Designing a minibinder against a phage endolysin

Our target is an endolysin from unclassified Caudoviricetes, possibly just one domain of it.

The target sequence: MFNRNPAFEAGVIDQALRHVGYRSQPNRQSAMQIKGYAGKPWNGTFVDRVLHDAFGDFAEVRFVSTVAALGFYAARNRLYRKARPGDVVFFNFASNPQEAFEQPHVGIVTEVRKDGSFRTVEGETAPGNPQGSQLADGVFERTRYRSDVLAFVRPEPRTVSKPEGVEPTAVKMSYFESNGETVKRAVEKVQIALNIARPALSFNRGKRDPLFKSGLGLYARETGHVANRGEITMPVLQTLEDETGLGVQP

The starting binder: YDEEEIKEGLDALEKIAEKLGDEELYYLYDLLSNRFDNGKFLSDSHIAFLKFVADIYNDGKKFFPDEDD

Modelled complex:
């Protein structure tokens, strides 16, 4: 159970505000994008960058897919109806009320006003106009209203229980050829890294099973290792290291 | 868990993934559909996620705790 800490709110807001005025390059190849997602919508990856700048390796979930991230919080009963400073706000800008998820969008709440409006910092938006759909090329402050909001969530750094007697900070390829606790711990570390990189992935802790193979294979394909079918290889582990900080040694 | 709810969530997940072109959601659909079809255990988080997806697919329903009524 997390205790709410006002410093988390301030840290998230401060990191979001540092980027106001940023504009992406013409093809959405911005510093706000996660490796392997160039050319894709980046309003979620902006929020992801903000949360990783605020929480480091303890950020709870990646925001590459805004629907998957929203689902992460929904599955944990962490959706809220009212804004608070430091919240992630999820929008759905639907021009047709019968269209679920027509234009999903996310932002960081910076201020809540007494009239029920709230201020945000958002990626992939434009300054000024408070109208609904706002896919554009920059990071700007906006005024937003509840009518477009799906939910608010309150990010906190995740807590990781340290296993008793565990010292290794890195995985080696030879660990995956071993037996017992060594391979179990190594698989567990890769699973944690995969969950950091792709928040929708879920695993049986420490088990090298078909679920693990499928999740690793998806990650590998999305990150350019197209021949990999869920095999633990040095190239895939190095990509995970680059994205998540997983320690990897030959 | 209720098989009808799981099927509704899987159908909604596939349709949202197609609508948005969201590769993470396609992966989740393949994973959960295969587990469901083979009678394998679905975690509480997977079931909650599928319920969430079904709710928002049907009419964009907002998923809140009801605090104001």
């Amino acid at each position: 159970m997390f205790n709410r800490n006002p410093a988390f709110e301030a840290g998230v807001i401060d990191q979001a505000l540092r980027h106001v005025g940023y504009r992406s390059q013409p093809n959405r190849q911005s510093a706000m994008q996660i490796k392997g997602y160039a050319g894709k919508p980046w309003n979620g990856t902006f929020v992801d960058r903000v949360l990783h700048d605020a929480f480091g390796d303890f950020a709870e979930v990646r925001f590459v897919s805004t629907v998957a991230a929203l689902g992460f919080y929904a599955a944990r009963n962490r959706l809220y109806r009212k804004a608070r400073p430091g919240d992630v706000v999820f929008f759905n800008f639907a021009s047709n009320p019968q269209e679920a998820f027509e234009q999903p969008h996310v932002g960081i709440v910076t201020e809540v006003r007494k009239d029920g409006s709230f201020r945000t910092v958002e990626g992939e938006t434009a300054p000024g106009n408070p109208q609904g759909s706002q896919l554009a090329d920059g990071v700007f402050e906006r005024t937003r209203y509840r009518s477009d909001v799906l939910a608010f969530v309150r990010p906190e750094p995740r807590t990781v229980s340290k296993p008793e007697g565990v010292e290794p900070t890195a995985v080696k390829m030879s660990y995956f050829e071993s037996n017992g606790e060594t391979v179990k711990r190594a698989v567990e570390k890769v699973q944690i890294a995969l969950n950091i990189a792709r928040p929708a992935l879920s695993f049986n802790r420490g088990k090298r099973d078909p679920l693990f193979k499928s999740g690793l294979g998806l990650y590998a394909r999305e990150t350019g290792h197209v021949a990999n079918r869920g095999e633990i290889t040095m190239p895939v582990l190095q990509t995970l290291e680059d994205e998540t900080g997983l320690g990897v040694q030959p | 868990y209720d098989e009808e709810e799981i099927k509704e969530g899987l159908d909604a997940l596939e349709k949202i993934a197609e609508k948005l072109g969201d590769e993470e959601l396609y992966y989740l659909y393949d994973l959960l559909s295969n587990r469901f079809d083979n009678g394998k255990f679905l975690s509480d988080s997977h079931i909650a996620f599928l319920k969430f997806v079904a709710d928002i697919y049907n009419d964009g329903k907002k998923f809140f705790p009801d605090e104001d009524d």

Every structure and outcome here is a computed prediction, and none has been measured.

We begin with p.Phe49Tyr and p.Glu67Gln, whose predicted effect is unfavorable for binding. The binder's Phe49, in helix 3, rests on target Gly71, while its Glu67, in the tail loop, only grazes the target. The variant cannot be placed reliably, so crowding by the added hydroxyl is just a guess. The starting design remains our template, the best so far.

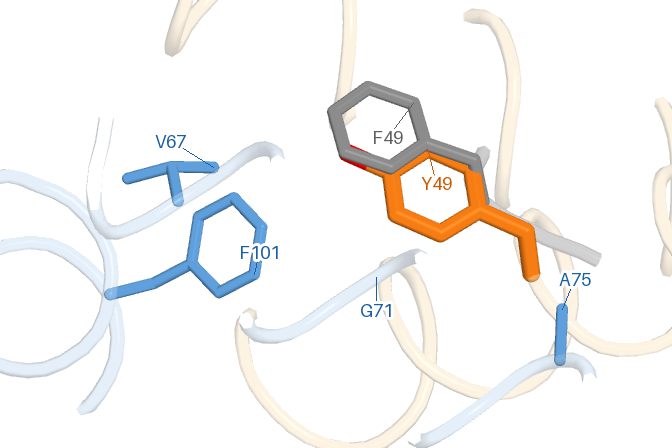
Here is p.Phe49Tyr beside target Gly71 and Ala75, with the old side chain gray, the new one orange and the target's residues blue. Here and below, any dashes link polar atoms that lie close in one sampled model; the text counts only contacts that most of the models share.

For p.Glu24Lys with p.Phe52Val, the prediction is a setback. Binder Glu24, in helix 2, lies against target Ser65, and binder Phe52, in helix 3, covers target Leu70, Gly71 and Ala74. Again the placement is uncertain. Valine may be too small for that patch, though the charge reversal could also matter.

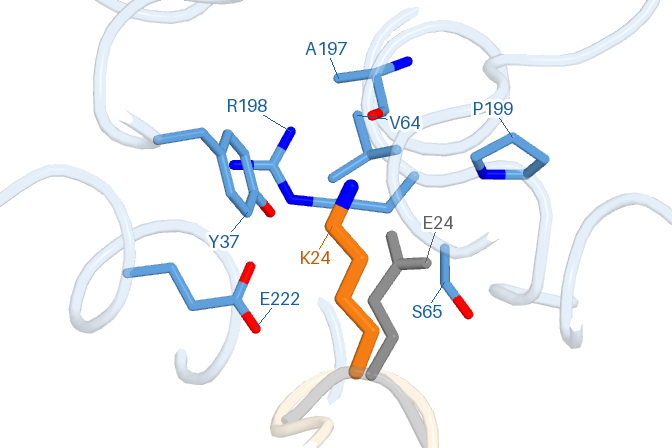
This is p.Glu24Lys, laid onto the earlier pose, near target Tyr37, Ser65 and Glu222.

With p.Asp66Phe and p.Glu67Val, predicted binding moves upward. Both acidic tail residues scarcely reach the target. Now the binder shifts, and its Phe66 nestles against target Leu79, Tyr80, Arg81 and Ala151. Its Val67 meets target Arg78 and Tyr80 and makes a backbone hydrogen bond with Leu79. Binder Asp68 also bonds to the backbone of target Arg81 and Lys82, although binder Phe63 and Phe64 give up some packing. Nonpolar side chains seem to anchor the tail, and this candidate becomes the template.

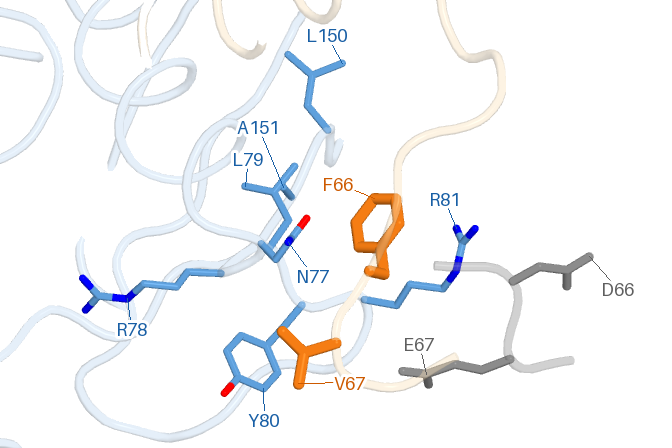
We see p.Asp66Phe and p.Glu67Val along target Leu79, Tyr80 and Arg81, with the old binder laid onto the new pose.

Next come p.Phe66Tyr and p.Val67Ser, predicted to be neutral for binding. Tyrosine keeps the ring's packing and adds a hydrogen bond to the backbone of target Leu150. Serine leaves target Arg78, bonds to the Asn77 backbone and preserves the link to Leu79. So the tail appears to tolerate hydroxyls while the ring and backbone pairing survive. We keep the template.

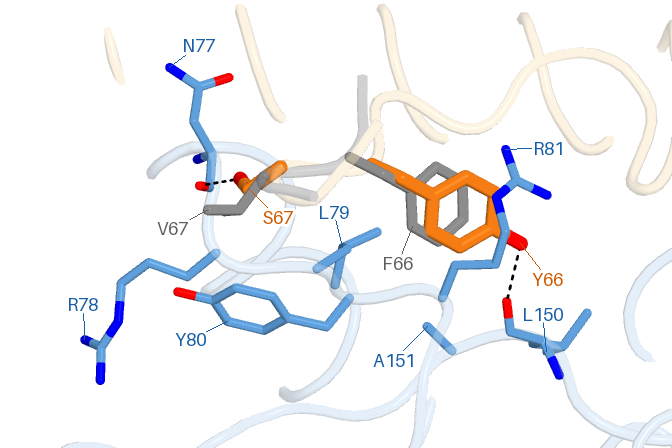
Here p.Phe66Tyr and p.Val67Ser sit by target Asn77, Leu79 and Leu150.

The pair p.Glu23Asp and p.Asp68Lys is a predicted setback. In helix 2, the shorter acid swaps a salt bridge with target Lys40 for one with Arg221 as the binder moves. Binder Lys68 loses the aspartate's hold on target Tyr80, Arg81 and Lys82, perhaps because that stretch is already positive.

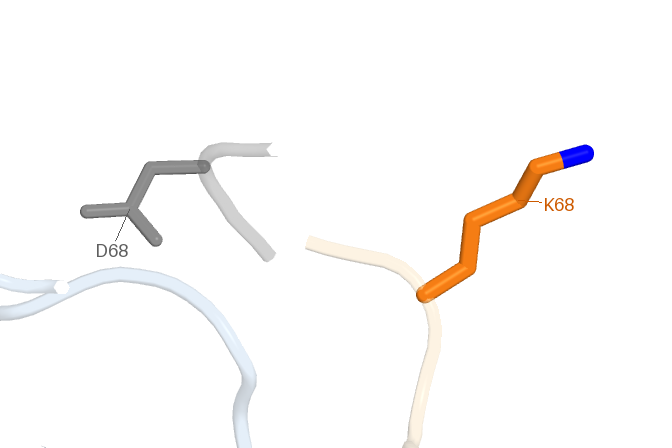
This shows p.Asp68Lys, with the old binder laid onto the new pose and no target residue near enough to draw.

For p.Tyr27His with p.Val67Glu, the predicted direction is downward. Binder position 27, in helix 2, moves from target Thr169 to Leu218. The restored glutamate merely brushes target Arg81, the backbone bond to Leu79 goes, and binder Phe66 leaves target Ala151. A loosened tail is a plausible cause.

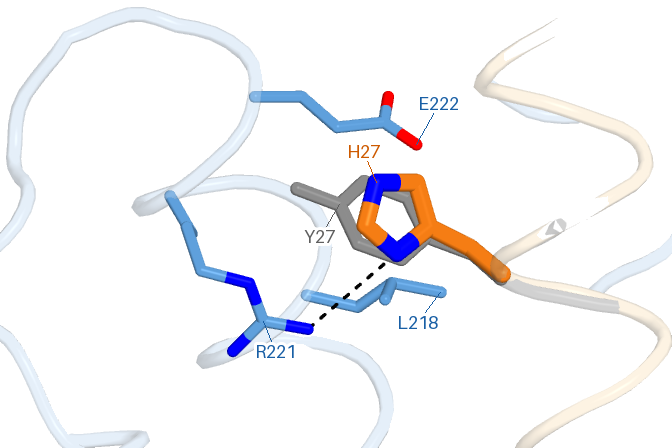
Here is p.Tyr27His near target Leu218, Arg221 and Glu222, with the old binder laid onto the new pose.

Now take p.Lys19Val and p.Tyr27Lys, computed to be unfavorable for binding. Binder Lys19, in helix 1, forms a salt bridge with target Glu99 that valine cannot make, and binder Tyr27 rests on target Thr169. Neither replacement finds a lasting partner. Binder Ile16 and Leu20 also slip off target Phe101 and Pro104 respectively, suggesting that helix 1 loses its footing.

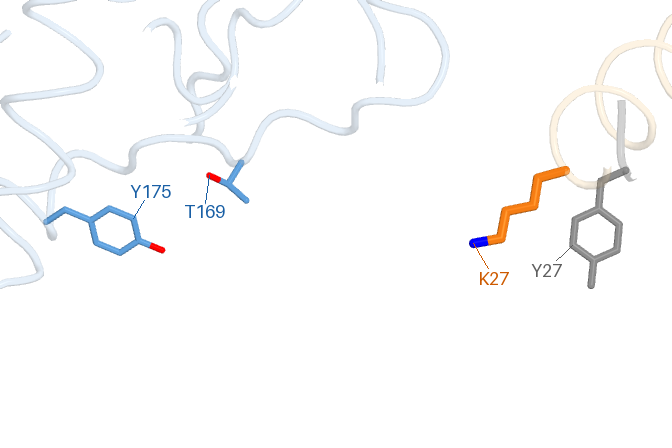
We see p.Tyr27Lys with target Thr169 and Tyr175.

Combining p.Ala48Trp and p.Phe66Gln gives a large predicted setback. Binder Ala48, in helix 3, touches target Ala75, and binder Phe66 supplies the tail's ring against target Leu79 and Ala151. No trustworthy arrangement emerges, so we cannot separate adding a rigid bulky group from removing that ring.

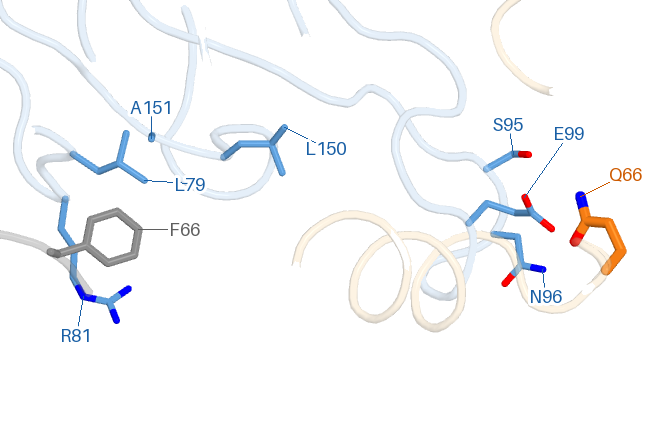
This is p.Phe66Gln, laid onto the earlier pose, near target Leu79, Arg81 and Ala151.

With p.Val67Ile and p.Asp68Lys, predicted binding goes down. The tail seems to slide along by a residue: binder Lys68 takes over the backbone pairing with target Leu79, and binder Ile67 lies on target Leu79, Tyr80 and Arg81. That displaces binder Phe66 from target Tyr80, Arg81 and Ala151, which may outweigh the new contacts.

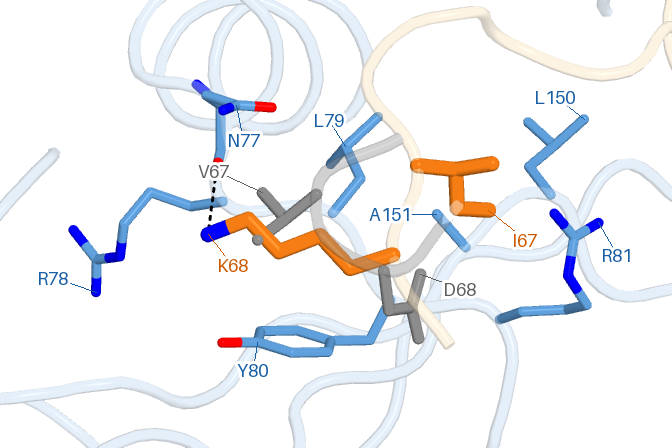
Here p.Val67Ile and p.Asp68Lys appear beside target Asn77, Leu79, Tyr80 and Arg81.

We turn to p.Ala48Arg and p.Ile56Tyr, both in helix 3, and the predicted effect is strongly favorable. Arginine keeps alanine's contact with target Ala75 and adds a hydrogen bond to its backbone. Isoleucine's packing on target Ala100 and Phe101 gives way to tyrosine's on target Val67 and Phe101. The binder resettles, gaining contacts along helix 2. Longer reach and an aromatic partner for Phe101 could both contribute, and this becomes the template.

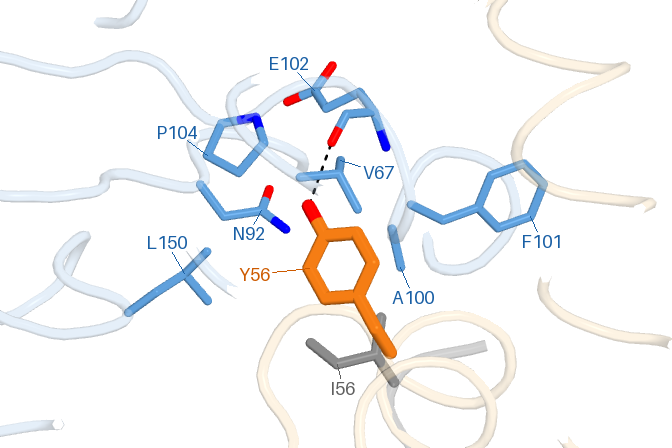
This shows p.Ile56Tyr among target Val67, Asn92 and Phe101, with the old binder laid onto the new pose.

For p.Asn34Ser with p.Ser45Asp, the prediction is an improvement. Binder position 34, in helix 2, goes from grazing target Asn204 to having no stable contact. In helix 3, serine hardly reaches target Arg76, whereas aspartate forms a salt bridge with it, the likelier source of the gain. Binder Leu28 and His46 also settle onto target Phe72, and binder Glu24 moves away from the like-charged target Glu222. We carry both substitutions into the template.

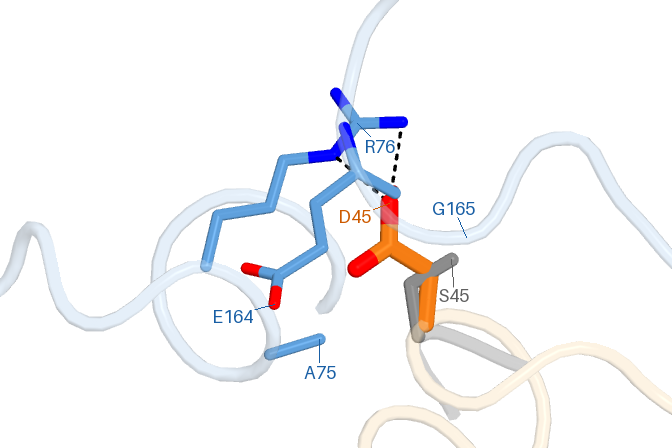
Here is p.Ser45Asp by target Ala75 and Arg76, with the old binder laid onto the new pose.

With p.Leu25Ile and p.Tyr56Arg, predicted binding falls sharply. Isoleucine, in helix 2, keeps leucine's contacts with target Val67 and Ala68. In this template, binder Tyr56 hydrogen bonds to target Asn92 and lies against Ala100, Phe101 and Leu150. Arginine bonds to the backbone of target Asn92 and Glu102 but, of that packing, retains only Phe101. The binder shifts and loses its bridge to target Lys40. The ring's nonpolar surface is probably missed.

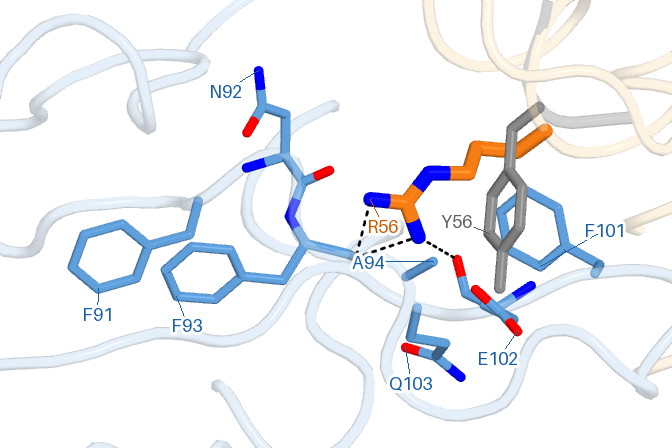
We see p.Tyr56Arg near target Asn92, Phe101 and Glu102, with the old binder laid onto the new pose.

Next, p.Glu23Pro and p.Asp68Lys are predicted to be strongly unfavorable. Proline gives up the salt bridge to target Lys40, and lysine lets go of target Tyr80, Arg81 and Lys82. Binder Lys19 also parts from target Glu99, so several polar anchors disappear together.

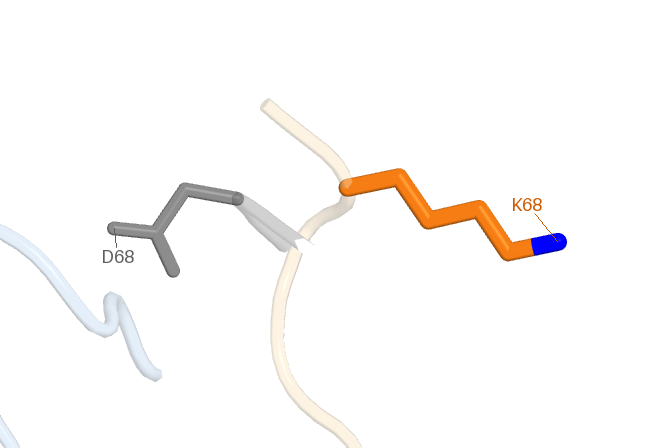
This is p.Asp68Lys, with the old binder laid onto the new pose and no target residue within drawing range.

The candidate with p.Arg48Lys and p.Asp68Lys is a large predicted setback. Binder Lys48 still touches target Ala75, as arginine does, while binder Lys68 again slides over to target Asn77 and Leu79. Binder Leu28 and His46 lose target Phe72. Every candidate carrying Lys68 has fared worse, which casts suspicion on it, although it never appears alone.

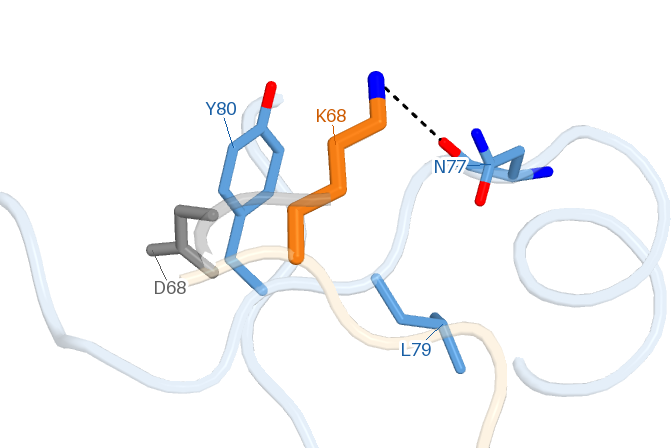
Here p.Asp68Lys lies by target Asn77, Leu79 and Tyr80, with the old binder laid onto the new pose.

For p.Lys19Pro with p.Tyr57Trp, the predicted direction is downward. Proline loses the salt bridge to target Glu99 and the bond to the Ala100 backbone, and it may distort helix 1. In helix 3, tryptophan only skims target Glu99, much as tyrosine skims Ala100, while binder Tyr56 loses target Leu150. The template stands.

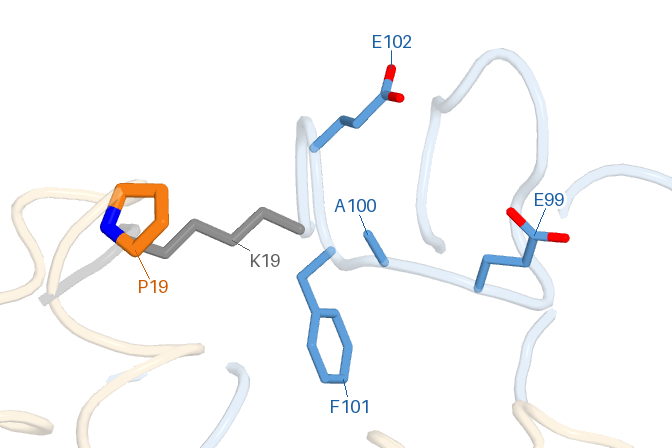
This shows p.Lys19Pro beside target Glu99, Ala100 and Phe101.

Our best design is therefore the eleventh candidate, predicted to bind far better than the start. It carries p.Asn34Ser, p.Ser45Asp, p.Ala48Arg, p.Ile56Tyr, p.Asp66Phe and p.Glu67Val.

Its sequence: YDEEEIKEGLDALEKIAEKLGDEELYYLYDLLSSRFDNGKFLSDDHIRFLKFVADYYNDGKKFFPFVDD

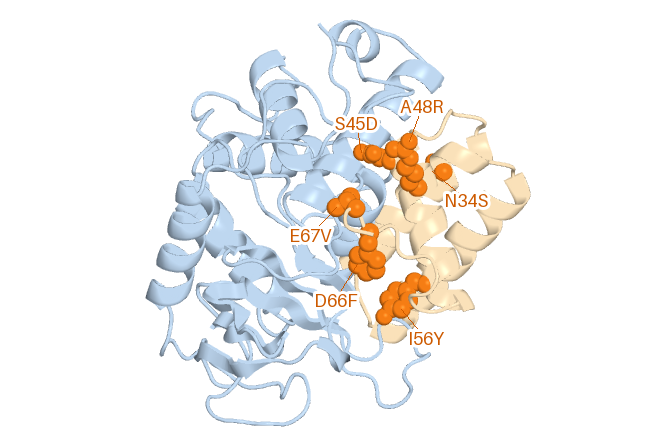
The whole final complex has the target pale blue, the binder pale orange and the changed side chains as orange spheres.

So what does this target want? Since substitutions come in pairs, single positions remain inferences. The predictions favor aromatic rings at binder positions 49 and 52 over the target helix around Gly71, tyrosine at 56 against target Phe101, and phenylalanine or tyrosine at 66 by target Leu79 and Ala151. At binder position 67, they favor a small uncharged residue that keeps the backbone paired with target Leu79.

Around that packing, they favor binder Lys19 facing target Glu99, binder Glu23 facing target Lys40, binder Asp45 facing target Arg76, binder Arg48 on target Ala75, and binder Asp68 along target Arg81 and Lys82. They weigh against removing the binder's central rings, placing proline at 19 or 23, and giving its tail glutamate at 67 or lysine at 68.